User: The target is the bacterial transcription attenuation protein MtrB: MYTNSDFVVIKALEDGVNVIGLTRGADTRFHHSEKLDKGEVLIAQFTEHTSAIKVRGKAYIQTRHGVIESEGKK
The starting antibody Fv, with its heavy (HC) and light (LC) chains each numbered sequentially, is: VH: EVQLVQSGAEVKKPGESLKISCQAFGYNFLIRAIEWIRQMPGQGLEWIGLIFPGFSITNYNENFKGQATLSADKSSSTAYLQWSSLKASDTAMYFCARLSGRRIKKNYLDYWGQGTMVTVSS VL: DVVMTQTPLSLPVTPGEPASISCTSGQSLVDSDGNSFLHWYLQKPGQSPKLLIYKASNRASGVPDRFSGSGSGTDFTLKISRVEAEDVGVYFCSQSLKLPITFGQGTKLEIK

Computed backbone of the complex, before any changes:
């Protein structure tokens, strides 16, 4: 059962931002990924199959608890 | 079953304001954007803007900034379009529609409301 | 804004005959992954628009296979292999690659 409140909004601040859906448990498992180019916005939902979301690249991440800025490429 | 139900037709005078509703059924309202489109009589379709209800995040067509205001009531799964200071040229059918995915661009409108006719005349 | 141009604007067709509608965009609608963000909607008389074709060539659920879409980049075509009476309405192309979302002027298909 998905809950109405389990999501984040991700805005890419550079090209090539990857948003990776993971299943966390005893082992972390890769589920899927999406590539965002600069200025694209994704609504990323946590589900039974996506219990964690990893963002690679510079992005603005809005959560119910506040805003996070991820770091860009090294 | 996904369904968008809009409020009824309205007849307005120039200078009055408008507030029309779009109630969503059959899906998680908080994780899909609602888009608003108008169709003036005998003319094509014009995008007004979108709202993501989960955080009340909006994006507007520049042509309608300052006139249109989008909002949502999470508890009733209802999106609203408000229009200030109506002109006769704002006479149109107003549609709400659901965005097919979770990207605000690069998607399409998979379900549409039935439309709300707004007539603005002296 | 991306300008969308449809031709023809009026399309009278004899039942059973094919029909073709053209949509041209002022900019390429292909993203870095090769997808064309051009969609077709049908507005039947007295109804709201409904999705017909998405991403140039994919039929929406419940859409008969007599409808097909083709094209890439800036030039797109919607074809109906054999027009039926229920196909009457206004066909709109739309792009979703850039905001604001923009639509063609519409093509009114009528039975002669």
């Amino acid at each position: 059962m998905y809950t109405n409140s389990d999501f984040v909004v991700i805005k890419a601040l550079e090209d090539g931002v990857n948003v990776i859906g993971l299943t966390r448990g005893a082992d972390t498992r890769f589920h899927h990924s999406e590539k965002l180019d600069k200025g694209e916005v994704l609504i990323a939902q946590f589900t039974e199959h996506t219990s964690a979301i990893k963002v690679r690249g510079k992005a603005y991440i809005q959560t119910r608890h506040g805003v996070i800025e991820s770091e860009g490429k090294k | 079953e996904v369904q968008l139900v809009q409020s009824g037709a309205e007849v307005k005078k120039p200078g009055e304001s408008l507030k029309i509703s779009c109630q969503a059924f059959g899906y998680n309202f908080l994780i899909r954007a609602i888009e608003w489109i108008r169709q003036m009589p005998g003319q094509g379709l014009e995008w007004i803007g979108l709202i993501f209800p989960g955080f009340s995040i909006t994006n507007y067509n520049e042509n309608f900034k300052g006139q249109a205001t989008l909002s949502a009531d999470k508890s009733s799964s209802t999106a609203y379009l408000q229009w200030s200071s109506l002109k006769a040229s704002d006479t149109a059918m107003y549609f709400c529609a659901r965005l097919s995915g979770r990207r605000i661009k690069k998607n399409y409108l998979d379900y549409w409301g039935q439309g709300t006719m707004v007539t603005v005349s002296s | 804004d991306v300008v969308m141009t449809q031709t023809p604007l009026s399309l009278p067709v004899t039942p059973g005959e094919p029909a073709s509608i053209s949509c041209t965009s002022g900019q390429s609608l292909v993203d870095s992954d090769g997808n064309s963000f051009l969609h077709w909607y049908l507005q039947k008389p007295g109804q709201s628009p409904k999705l017909l074709i998405y991403k140039a060539s994919n039929r929406a659920s419940g859409v008969p296979d007599r409808f097909s879409g083709s094209g890439s980049g800036t030039d797109f075509t919607l074809k109906i292999s054999r027009v039926e009476a229920e196909d009457v309405g206004v066909y709109f192309c739309s792009q979703s690659l850039k905001l604001p979302i923009t639509f063609g002027q519409g093509t009114k298909l009528e039975i002669k």

Advisor: All structures and binding outcomes here are predictions from modeled complexes, not measurements.

User: What does HC F52K do in CDR-H2?

Advisor: It ranks about level with the starting design. A flexible, positive side chain replaces an aromatic ring, but neither version settles into a reliable position on MtrB, so there are no contacts to compare.

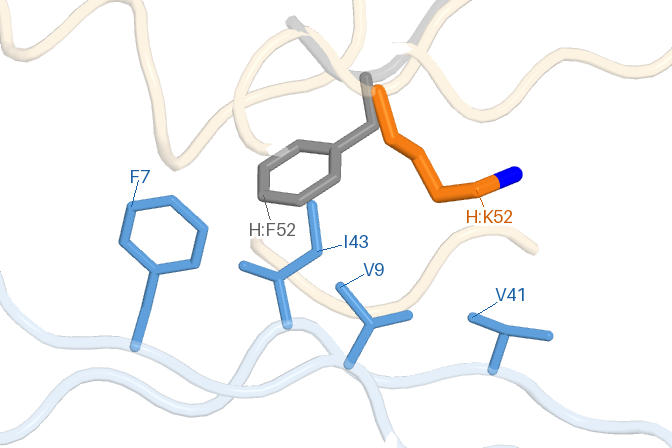
HC F52K is shown with target F7, V9, V41 and I43, the old side chain in gray, the new one in orange and the target's residues in blue. Throughout, dashed lines are the polar contacts of just the one model drawn; only those that persist from model to model count as bonds in the text.

User: How about HC I57V, in the same loop?

Advisor: Predicted binding is essentially unchanged. Valine keeps the branched, hydrophobic character with one carbon fewer, and the antibody's placement stays uncertain.

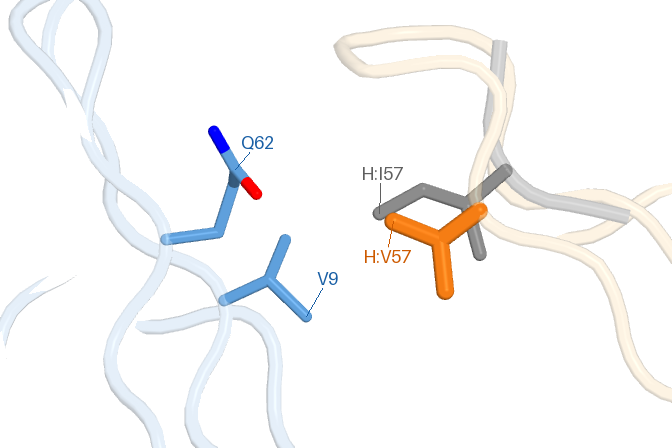
HC I57V is shown with target V9 and Q62.

User: And HC I57L?

Advisor: The calculation has no real preference between this and the start. Leucine moves the branch point without changing the size, and no dependable complex emerges.

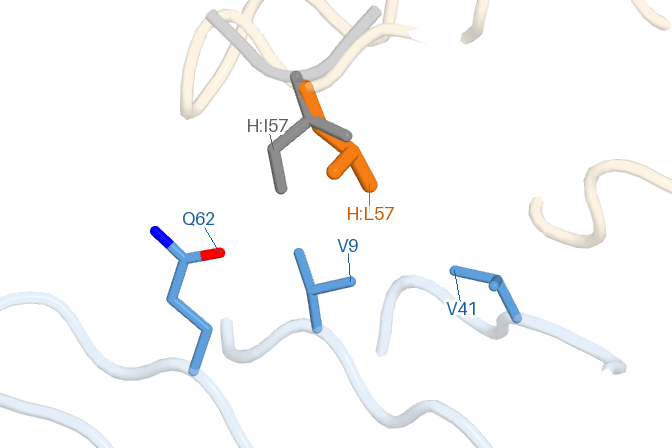
HC I57L appears with target V9, V41 and Q62.

User: What happens with HC I31T in CDR-H1?

Advisor: It ranks worse than the start. Threonine is smaller and more polar, so lost hydrophobic surface may matter, but neither model is certain enough to show that.

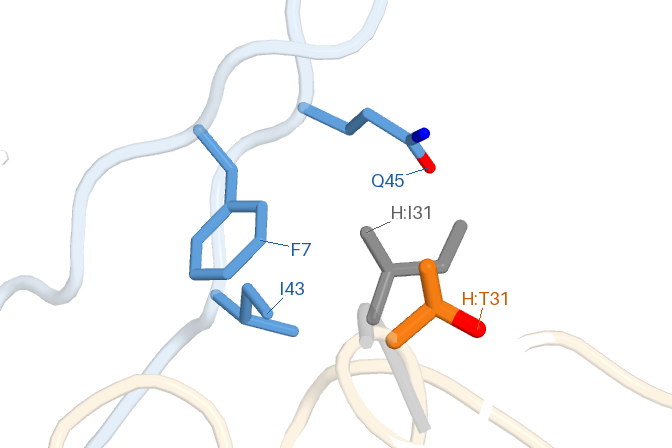
HC I31T is drawn with target F7, I43 and Q45.

User: What if the replacement is HC I31L?

Advisor: That scores about the same as the start. Together with the threonine result, it suggests a preference for hydrophobic bulk here, although the docking remains unresolved.

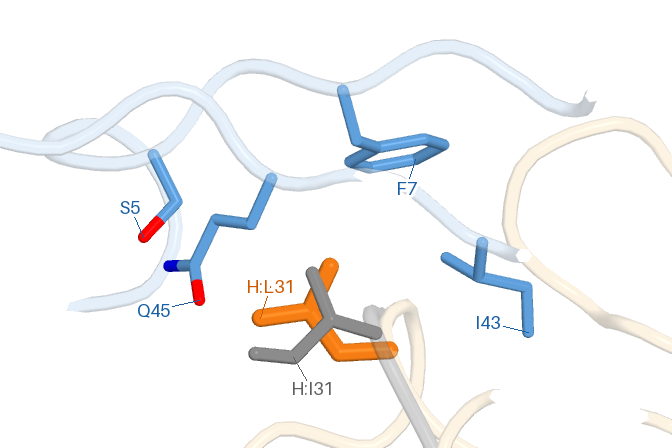
HC I31L is shown with target S5, F7, I43 and Q45.

User: How does HC F52S fare?

Advisor: Little change in affinity is expected. Serine, like lysine, removes the ring at no apparent cost, but without a defined interface this says little about what the ring could contribute.

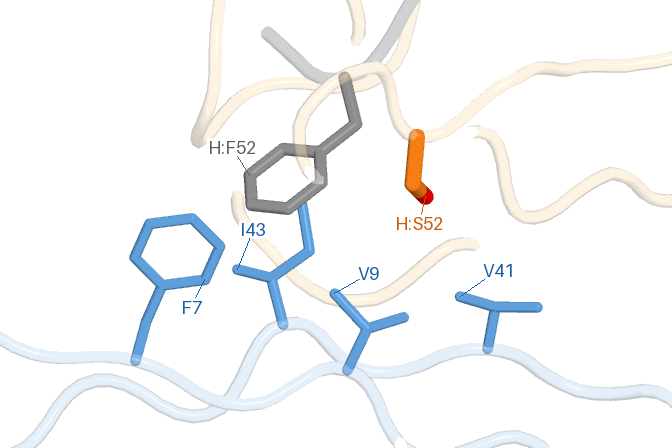
HC F52S appears with target F7, V9, V41 and I43.

User: And HC I57S?

Advisor: It ranks alongside the start, which remains the running best. A small polar side chain does as well here as the hydrophobic ones, with the antibody still lacking a clear place on the target.

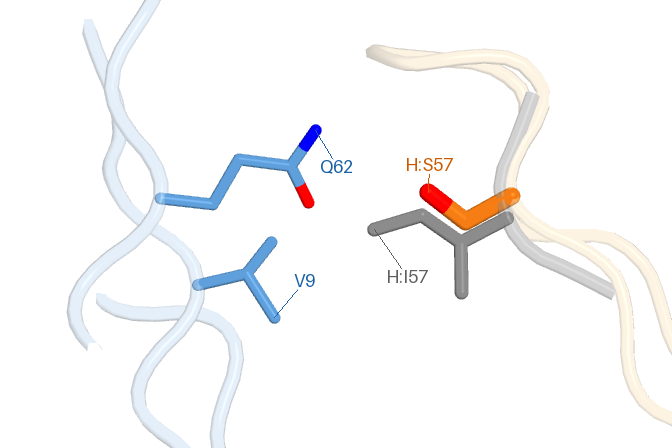
HC I57S is drawn with target V9 and Q62.

User: What about HC R102I in CDR-H3?

Advisor: This replacement is predicted to diminish binding. Isoleucine gives up arginine's charge, reach and side-chain hydrogen bonding, though the models are too uncertain to say which matters.

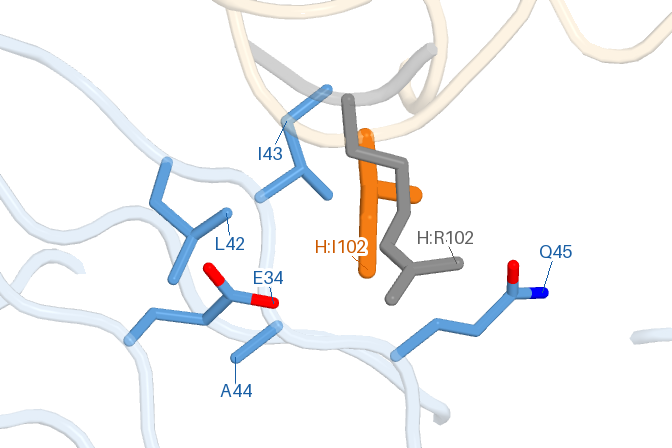
HC R102I is shown with target E34, L42, I43, A44 and Q45.

User: What does HC I104F do in that loop?

Advisor: It is predicted to boost binding and becomes the running best. The previously uncertain complex now takes a defined arrangement. HC F104 rests against target V41 and I43, and its backbone hydrogen-bonds to the backbone of V41. The broad ring plausibly covers these hydrophobic strand residues better than isoleucine, holding the loop where the backbones can pair.

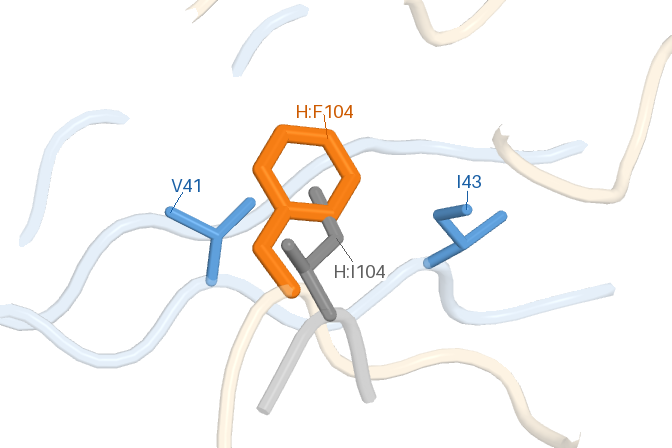
HC I104F appears with target V41 and I43.

User: Building on that, what about HC F104Y?

Advisor: The design scores below the running best. The well-defined arrangement disappears, and with it any reliable contact with target V41 and I43. Tyrosine adds only a hydroxyl, which may be hard to fit or to satisfy in this hydrophobic setting. HC F104 stays.

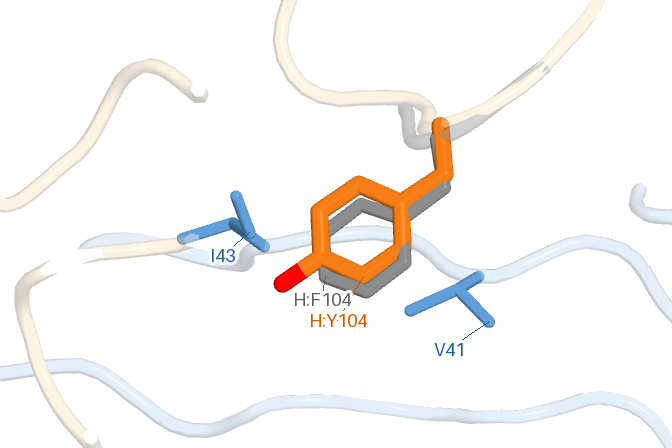
HC F104Y is drawn with target V41 and I43.

User: How does HC K105Q compare, next door?

Advisor: It is expected to enhance affinity by a large margin, and it joins HC I104F in the running best. Lysine simply lies against target E40. Glutamine keeps that contact and adds hydrogen bonds to the backbone of target G39 and V41. Its amide can both donate and accept, which likely suits exposed backbone better than a positive charge does, even beside a glutamate. Elsewhere, HC R103 gains contact with target L36, while HC I31 loses contact with target F7.

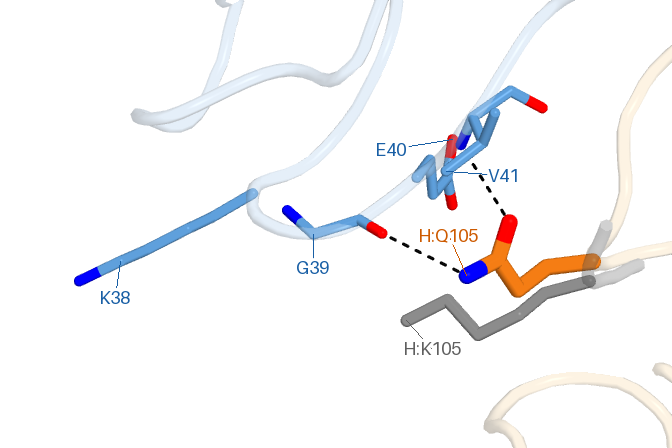
HC K105Q is shown with target K38, G39, E40 and V41.

User: What about LC D31M in CDR-L1?

Advisor: The calculation disfavors it, so the aspartate stays. LC D31 sits near target D37, a pairing of like charges, whereas methionine only grazes that residue. Although the repulsion goes, so do the hydrogen bond from LC S32 and the salt bridge from LC D33, both to target K35. HC I31 regains target F7, apparently without compensating. The aspartate may help position its loop for those polar contacts.

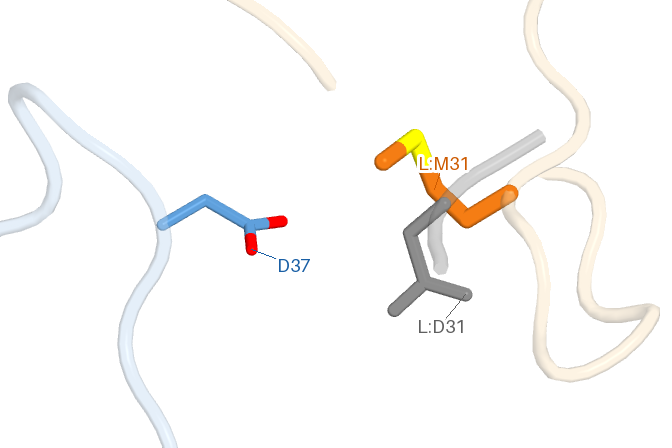
LC D31M appears with target D37.

User: What is the effect of HC F55Y in CDR-H2?

Advisor: It ranks about the same, and the running best keeps phenylalanine. Either ring lies against target F7, V9, Q62, T63 and R64. Tyrosine adds hydrogen bonds to the backbone of target F7 and R64, and HC I31 contacts target F7 again. These additions bring no clear predicted gain, perhaps because the new bonds only replace ones made with water.

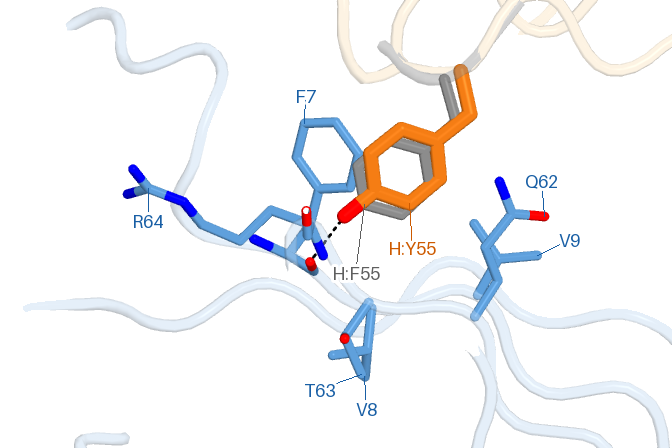
HC F55Y is drawn with target F7, V8, V9, Q62, T63 and R64.

User: And HC A33I in CDR-H1?

Advisor: This design ranks better and takes over as the running best. Alanine has no consistent target contact, while isoleucine just reaches target I43. Meanwhile HC I31 loses contact with target Q45, HC F52 with target V9, and HC I57 with target Q62. The contacts alone do not explain the gain. Isoleucine may fill space and support the neighboring loops.

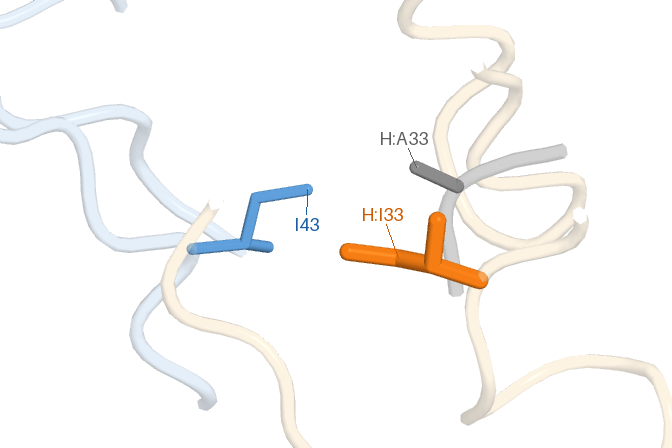
HC A33I is shown with target I43.

User: What happens with HC I33F?

Advisor: It is expected to reduce affinity relative to the running best. Phenylalanine presses more fully on target I43 than isoleucine does, but HC F104 loses its own contact with I43, and HC R103 loses target L36. The larger ring probably crowds CDR-H3, so HC I33 is retained.

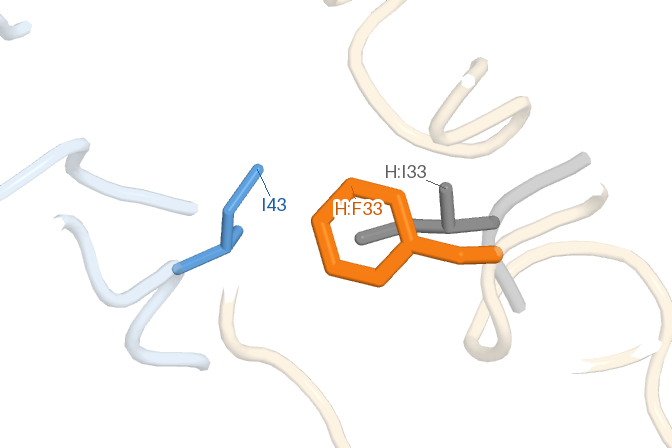
HC I33F appears with target I43.

User: Which design is best overall?

Advisor: The one carrying HC A33I/I104F/K105Q, which ranks far better than the start and has a confidently predicted interface: VH: EVQLVQSGAEVKKPGESLKISCQAFGYNFLIRIIEWIRQMPGQGLEWIGLIFPGFSITNYNENFKGQATLSADKSSSTAYLQWSSLKASDTAMYFCARLSGRRFQKNYLDYWGQGTMVTVSS VL: DVVMTQTPLSLPVTPGEPASISCTSGQSLVDSDGNSFLHWYLQKPGQSPKLLIYKASNRASGVPDRFSGSGSGTDFTLKISRVEAEDVGVYFCSQSLKLPITFGQGTKLEIK

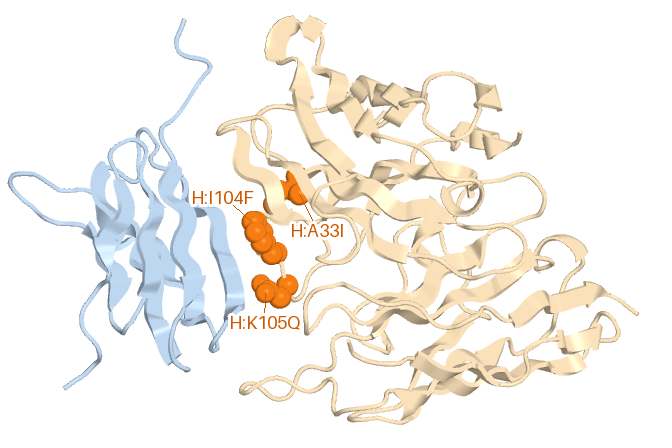
The whole final complex shows the target in pale blue, the binder in pale orange and the side chains that differ from the start as orange spheres.

User: What does this target want from a binder?

Advisor: The predictions favor a CDR-H3 that pairs with the backbone of the target strand containing V41 and I43 while covering those side chains. HC 104 does best with phenylalanine, and HC 105 with glutamine, which bonds to the backbone of target G39 and V41. HC R102 hydrogen-bonds to target Q45 and the backbone of I43.

Complementary charges surround this core in the model. HC R103 forms salt bridges with target E34 and E40, HC K106 with target D37 and E40, and LC D33 with target K35. LC S32 hydrogen-bonds to target K35 and D37.

CDR-H2 adds nonpolar contact, with HC F52 on target F7 and I43, HC F55 on target V9, T63 and R64, and HC I57 on target V9. Tyrosine serves about equally at HC 55, while the tolerance at HC 52 and 57 is seen only in poorly defined complexes. HC 33 favors a medium-sized hydrophobic side chain.

The calculations argue against tyrosine at HC 104, phenylalanine at HC 33 and methionine at LC 31. With less structural support, they also disfavor HC I31T and HC R102I. Adding a contact or removing a repulsion can be a poor trade when neighboring residues lose their own contacts.